Q: The target is a HigA family addiction module antitoxin from an unclassified Caballeronia, possibly one domain of it: MQTHPARTPGTALKDLLEKNQLKQSEAAKKLEISEALLSLMIKDKARITTDMAVKIERVIGGSADQLVYPQLVADLAKAREAA

The starting antibody Fv, numbered sequentially along each chain, is: VH: DVQLQESGPSLVKPSQTLSLTCSVTGDTGLYSYWSWIRKFPGNRLEYMGYVFYVGITFYNPSLKSRISITRDTSKNQYYLDLNSVTTEDTATYYCANNDFDYWGQGTLVTVSA VL: DIVLTQSPATLSVTPGNSVSLSCRASQSVDDDLHWYQQKSHESPRLLIKYAHILQSGIPSRFSGSGSGTDFTLSINSVETEDFGMYFCQQTVTLPWTFGGGTKLEIK

Backbone model:
């Protein structure tokens, strides 16, 4: 498996909600976060923290690793380019 | 919403480099990446490769060292270079976002002597 | 590379009838199989993600099923705007690959 994700963290989260037939409002309520924050995460505008990724996995399903690992890969690439 | 548009020459001679630009407008994310796909005569689609906003790339091994995908993030433009083209590279070239739910309109490139 | 084999190559149907399009993978792609429609002079349009997730704006007469190596796109009561090419795509292993397509045409 390549180290780069097939989809972005936001896309993976969006697909997870669709697979579970959850509206963003319902998912935000289950996760105890604002709909605004959930929307930003889905759009790849806000990071999904490791704590949040585990919460998503526990409450809704999917894999926390699939959300966090792509972020780390991209962050390292960005940091290396800036150096 | 994201909008993509391909641009570049429609006719390229064999042995030259095919160079195309994907211009992106609209809302993009921290982890976006941009793909190049081509459709040959006869309706065969080939995934060519991608570039992340931050510069990480993947190239289809079938294109070996002929392909280069680069970017200028200040212009939100992503570039495809395909070296040493032959008539077999005649195709419609598309760029697409990471989810493949937004595609450019496509640009036909004919490679002809 | 993972080979996706679509059948039939051409499918002729009278509007109102239902059809099923097949996509078979040379090895398991789990549920990372996606379906596209492409009409003449248009870009591909994503219909179904991950074998069965219908995309926003796509009519409910489209549905997808399958996992692993055998996948089906179904269209209930085909309409005249449905004619065109249909492609499957896998995204489990790079390079991503597409099937050879099925042309859906009026009988």

A: All structures and binding outcomes here come from computation, and none is a measurement.

Q: Round 1 is VH G29A + VH Y31K + VH F52Y + VL Y50K. On the target, VH G29 grazes K43 and D44, and VH F52 grazes H4. VH Y31 rests against T8, P9, D44, Q71 and A74 and hydrogen-bonds to R47, while VL Y50 meets R7 and D15. Predicted gain, loss or no change?

A: A large loss, with no reliable pose. Lysines replacing well-connected tyrosines near the target's arginines may cost packing and add repulsion.

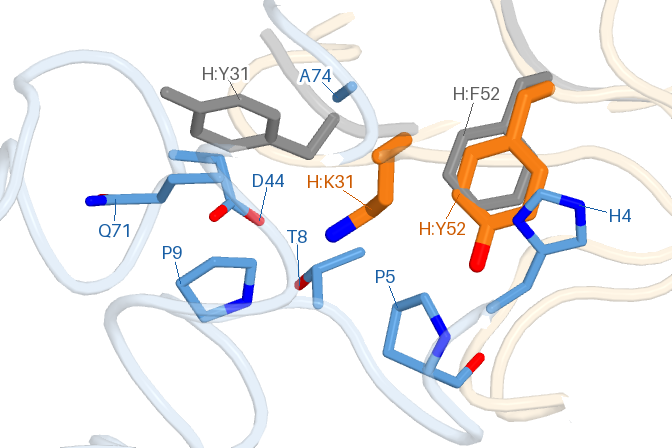
VH Y31K + VH F52Y laid onto the earlier pose near target H4, T8 and D44, with old side chains gray, new ones orange and target residues blue. Only one of the repeated predictions is pictured each time, with dashes for its possible hydrogen bonds; the text counts only contacts that most of the models share.

Q: Round 2 is VH G29L + VH F52K, at those lightly touching sites in CDR-H1 and CDR-H2. Would you expect a weaker binder?

A: Yes, weaker, and its placement is uncertain. The faint original contacts don't explain why.

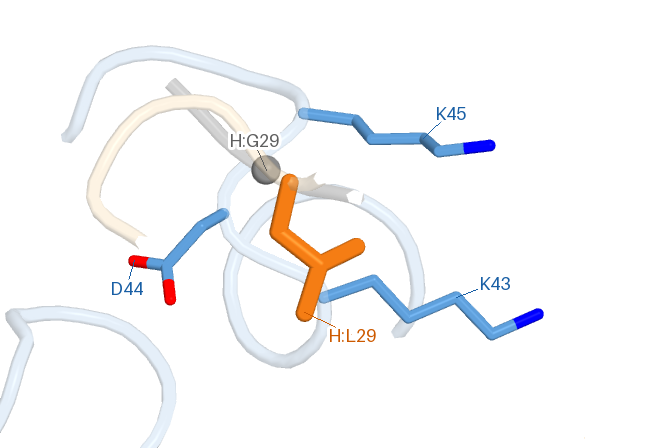
VH G29L beside target K43, D44 and K45.

Q: Round 3 is VH F52W + VH I56V + VH N98Q + VL T91S. The old residues respectively brush target H4, lean on A77, lean on T8 and brush A6. Is this a predicted gain of affinity?

A: Yes, affinity improves, and this becomes the template, the design that further edits build on. VH W52 lies against target P5, T8, P70 and A74, and VH V56 meets V73, while VH Q98 and VL S91 touch little. The broad indole plausibly fills a largely nonpolar patch between loop and helix, though no edit is isolated.

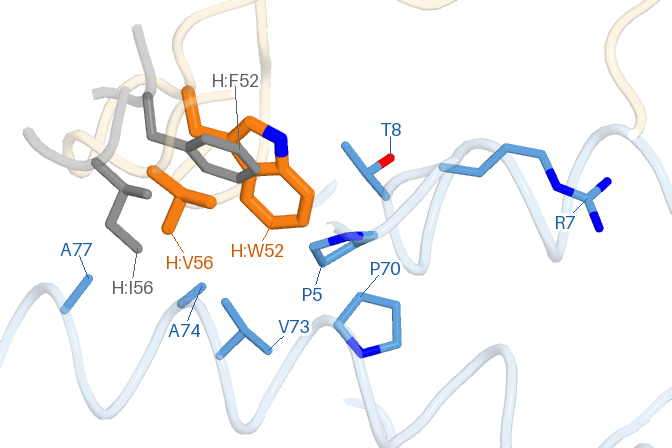
VH F52W + VH I56V among target P5, T8, P70, V73 and A74.

Q: Round 4 is VH G29E + VH Y33F + VH D101E. VH G29 skims target K43 to K45, VH Y33 contacts R7, T8 and, by a hydrogen bond, the A6 backbone, and VH D101 forms a salt bridge with K14. What is predicted: gain, loss or no change?

A: A large gain, and all three edits are kept. VH F33 contacts target R7, T8 and T11, and VH S32 now hydrogen-bonds to D44. The glutamates only graze K45 and K14, and VH D27 loses its bridge to K45, so the contacts don't readily explain the size of the gain.

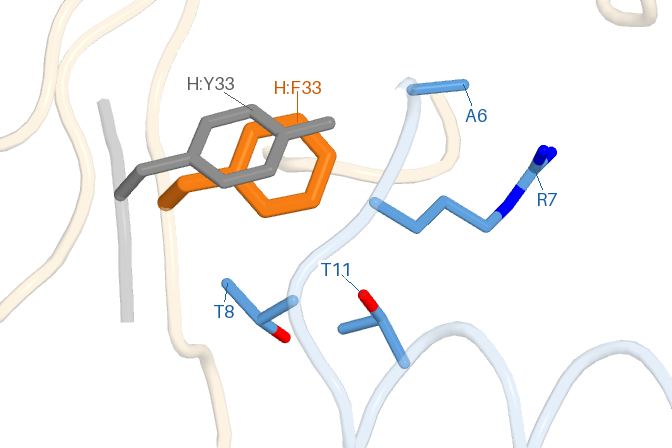
VH Y33F beside target A6, R7, T8 and T11.

Q: Round 5 is VH W52S + VL S91Q. In this template, VH W52 covers target P5, R7, T8, P70, V73 and A74, and VL S91 hydrogen-bonds to R7. Is modelled binding weaker?

A: Yes, far weaker, without a trustworthy pose. Serine probably leaves the tryptophan's space empty, and glutamine may crowd target R7.

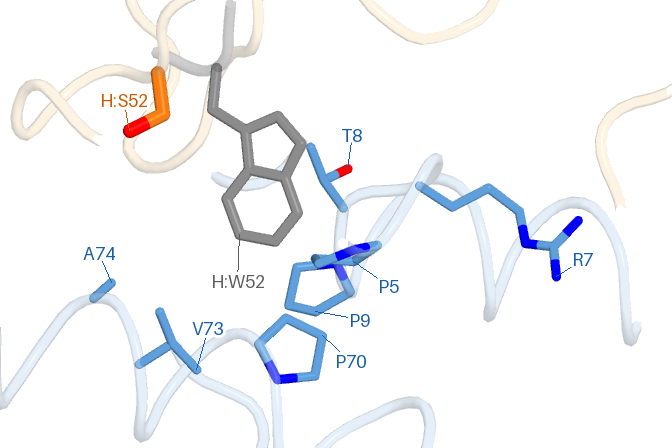
VH W52S with target P5, T8, P70, V73 and A74.

Q: Round 6 is VH W52Y + VH F58N, changing that tryptophan and a ring resting on target H4. Is affinity predicted to rise?

A: No, it falls sharply, and the pose moves. VH Y52 contacts target P70, V73 and A74, bonding to the P70 backbone, but lets go of P5, R7 and T8. VH N58 hardly reaches H4. The hold on the target's N-terminal loop seems to loosen.

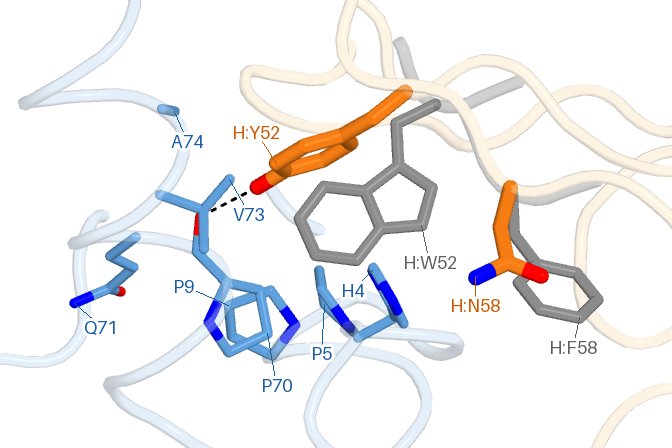
VH W52Y + VH F58N near target H4, P5, P70 and V73.

Q: Round 7 is VH S32N + VH F33V + VH F58L + VL L94Y. VH S32 touches target T8 and bonds to D44, VH F33 lies along R7, T8 and T11, VH F58 meets H4, and VL L94 meets H4 and A6. Computed gain, loss or no change?

A: A large loss. VH N32 bonds to target D44 and the K43 backbone, VH V33 keeps only T8, and VH L58 still meets H4. VL Y94 merely brushes Q2, and VH T57 loses its backbone bond to H4, suggesting a poorer fit around the target's N-terminus.

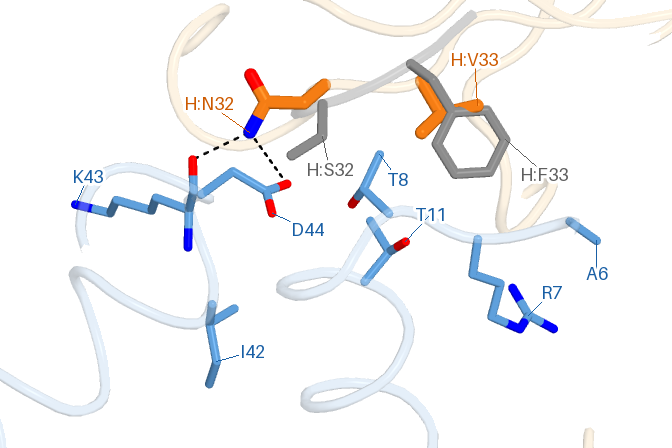
VH S32N + VH F33V near target T8, K43 and D44.

Q: Round 8 is VH V56G + VL I53M. VH V56 sits against target V73, and VL I53 skims E18 and Q21. Do the predictions show a weaker binder?

A: Yes, much weaker, with no dependable pose. Glycine removes a hydrophobic contact and may loosen CDR-H2, though the methionine could contribute too.

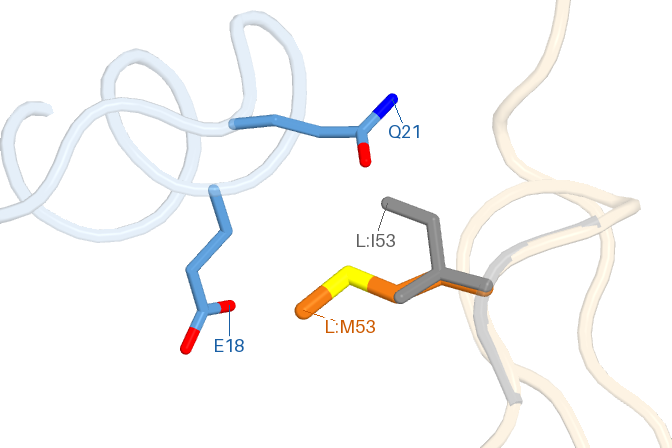
VL I53M laid onto the earlier pose beside target E18 and Q21.

Q: Round 9 is VH W52N + VH F58Y + VH E101D. The rings cover the target's loop-helix patch and H4, and the glutamate grazes K14. Are these predicted to add affinity?

A: No, they reduce it greatly. In a shifted pose, VH N52 bonds to the target's P5 backbone and touches A6, while VH Y58 and VH D101 hold no lasting contact. A hydrogen bond apparently cannot replace the tryptophan's broad surface.

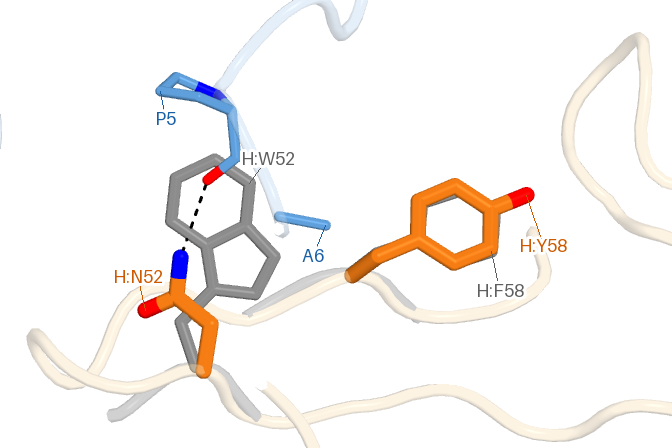
VH W52N + VH F58Y by target P5 and A6, with the old binder laid onto the new pose.

Q: Round 10 is VH F33Y + VH W52F + VH F58Y, exchanging the rings that face target T11, P70 and H4, respectively. Expected gain, loss or no change?

A: A large loss, and the pose is unresolved. VH Y33 and VH F52 both occur in the starting design, so this may simply undo earlier progress. Keeping the sites aromatic does not appear sufficient.

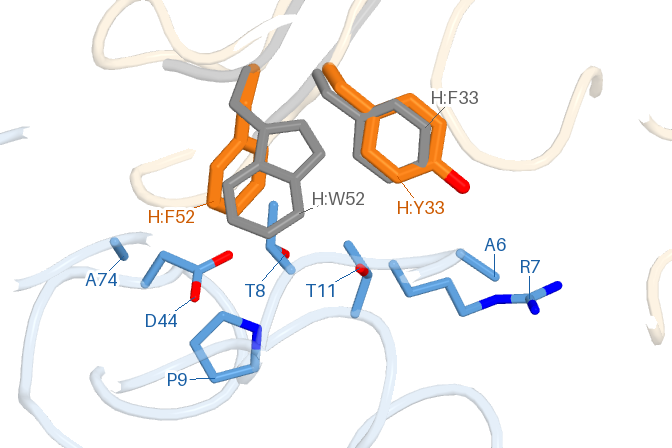
VH W52F + VH F33Y laid onto the earlier pose near target R7, T8 and A74.

Q: Round 11 is VH L30Y + VH W52N + VH V54K + VL Y50D. Besides the tryptophan's patch, these sites touch target K43 (VH L30), A74 and A77 (VH V54), and D15, E18 and K19 (VL Y50). Should predicted binding weaken?

A: Yes, greatly, and no convincing pose emerges. Beyond losing the indole, the design puts lysine by the target's alanines and aspartate by its acids, both probably unfavorable.

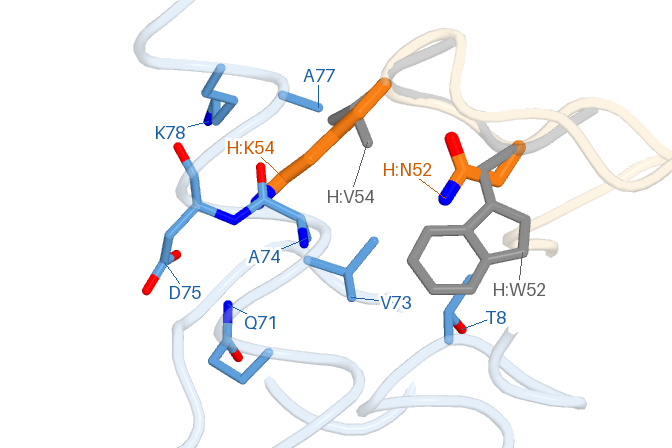
VH W52N + VH V54K laid onto the earlier pose near target V73, A74 and A77.

Q: Round 12 is VH Y50L + VH W52R. VH Y50 hydrogen-bonds to the target's P5 backbone, beside the tryptophan's patch. Does computed affinity improve?

A: No, it drops steeply, leaving the pose uncertain. Leucine cannot make that bond, and arginine may be repelled by target R7.

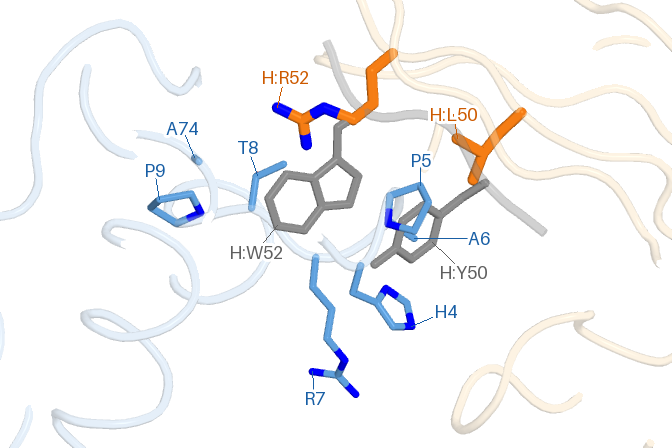
VH W52R + VH Y50L near target P5, R7 and A74.

Q: Round 13 is VH S32K + VH F58R, replacing the partners of target T8 and D44, and of H4. Gain, loss or no change in the prediction?

A: A large loss, with no settled pose. Lysine could in principle pair with target D44, but may be too long here, and arginine gives up the ring against H4.

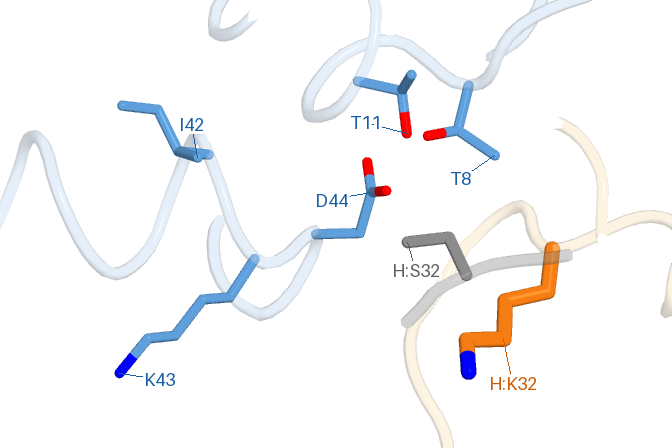
VH S32K beside target T8, K43 and D44.

Q: Round 14 is VH S32A + VH W52N + VH E101D, where the old residues bond to target D44, cover the loop-helix patch and graze K14. Is a weaker binder predicted?

A: Yes, far weaker. The binder shifts, with VH A32 against target R7, VH N52 bonding to the P5 and A6 backbone, and VH D101 out of contact. Losing the D44 bond and the indole plausibly removes its anchors.

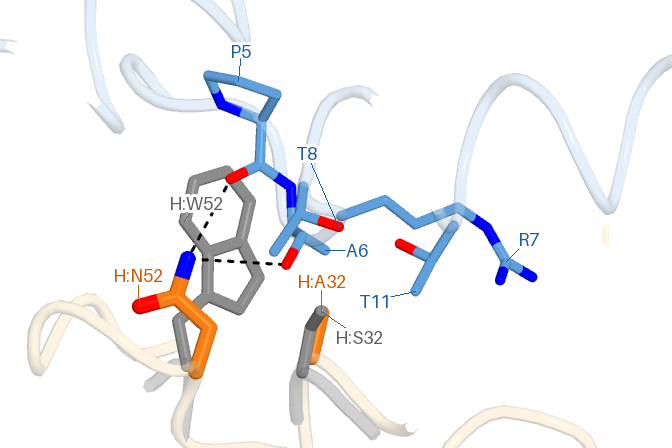
VH W52N + VH S32A near target P5, A6 and R7, with the old binder laid onto the new pose.

Q: Round 15 is VH L30S + VH F100L. VH L30 leans on target K43, and VH F100 in CDR-H3 has no persistent target contact. Is this a gain in modelled affinity?

A: Yes, affinity improves, making this the template. VH S30 only brushes target K43 and VL-facing or not, VH L100 stays out of contact, so the interface offers no clear explanation.

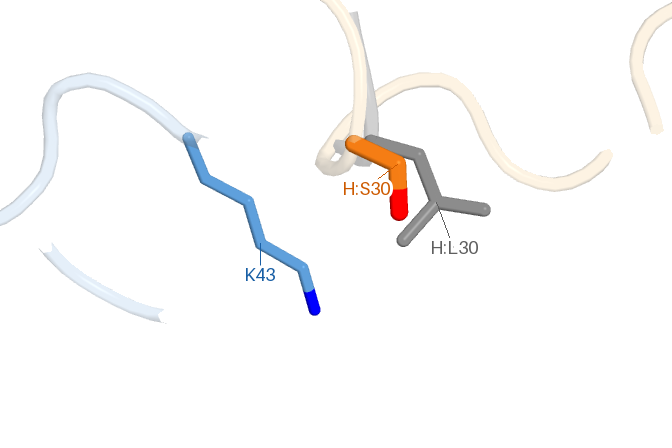
VH L30S beside target K43.

Q: Round 16 is VH F33A + VL H52R. VH F33 lies along target R7, T8 and T11, and VL H52 skims Q21. Predicted gain, loss or no change?

A: A gain, and both edits carry forward. VH A33 scarcely touches target T8 and VL R52 makes no stable contact, but VH Q98 now meets R7 and hydrogen-bonds to T11 and the T8 backbone. Removing the ring may make room for that glutamine. An unfavorable approach of VL D32 to target D15 also disappears.

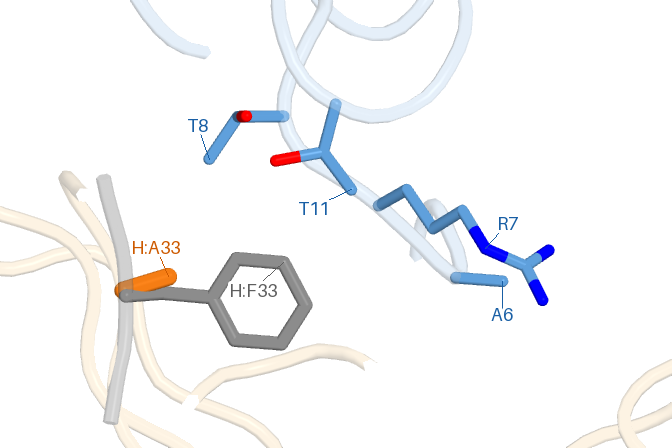
VH F33A beside target A6, R7, T8 and T11.

Q: Round 17 is VH S32N + VH Y50E + VL L94I. VH S32 bonds to target D44, VH Y50 bonds to the P5 backbone and touches A6, and VL L94 spans Q2, H4 and A6. Would you expect weaker binding?

A: Yes, much weaker. VH N32 bonds to the target's K43 backbone instead, VH E50 only grazes A6, and VL I94 retains just A6. VH W52 also loses A74, so several small misfits probably add up.

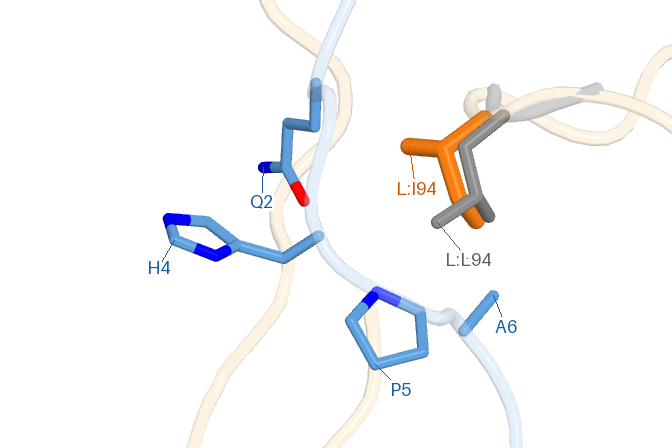
VL L94I beside target Q2, H4, P5 and A6.

Q: Round 18 is VH E29S + VL L94F. VH E29 forms a salt bridge with target K45 in this template, and VL L94 spans Q2, H4 and A6. Is affinity predicted to increase?

A: No, it decreases. VH S29 only skims target K43 and K45, and VL F94 just brushes A6. The lost charge pair and poorer packing could both matter.

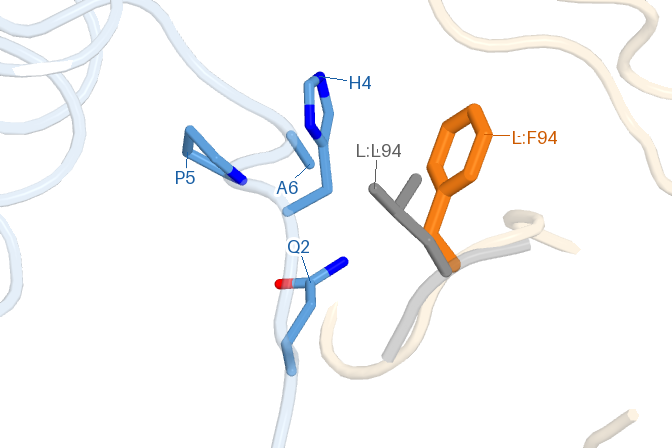
VL L94F beside target Q2, H4, P5 and A6.

Q: Which design comes out best overall?

A: The round 16 template, predicted to bind far better than the start, with a confidently modelled interface: VH: DVQLQESGPSLVKPSQTLSLTCSVTGDTESYSAWSWIRKFPGNRLEYMGYVWYVGVTFYNPSLKSRISITRDTSKNQYYLDLNSVTTEDTATYYCANQDLEYWGQGTLVTVSA VL: DIVLTQSPATLSVTPGNSVSLSCRASQSVDDDLHWYQQKSHESPRLLIKYARILQSGIPSRFSGSGSGTDFTLSINSVETEDFGMYFCQQSVTLPWTFGGGTKLEIK

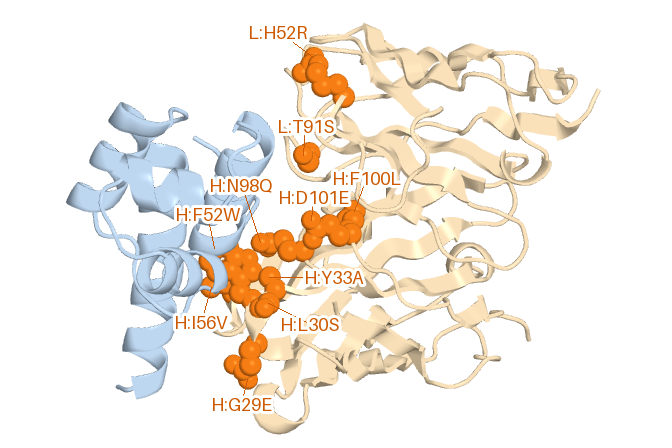
The final complex, with the target pale blue, the binder pale orange and side chains that differ from the start as orange spheres.

Q: What does this target want from a binder?

A: The predictions favor tryptophan at VH 52, spanning the target's N-terminal loop and the helix at P70, V73 and A74, with valines at VH 54 and VH 56 alongside. They favor VH Y50, VH F58 and VL L94 around target H4 to A6, a small serine at VH 32 for D44, and VH Q98 bonding to T8 and T11. No ring seems necessary at VH 33.

Around this core, they favor complementary charges: VH E29 with target K45, VH D99 with R7 and K14, VH E101 with K14, VH R71 with E81, VL D32 with K19, and VL K49 with D15 and E18. VL Y50 adds a hydrogen bond to D15.

They disfavor replacing VH W52, VH S32, VH F58, VL L94 or either chain's Y50, and putting charges on the nonpolar patch. Every round combines edits, so these preferences for single positions remain inferences.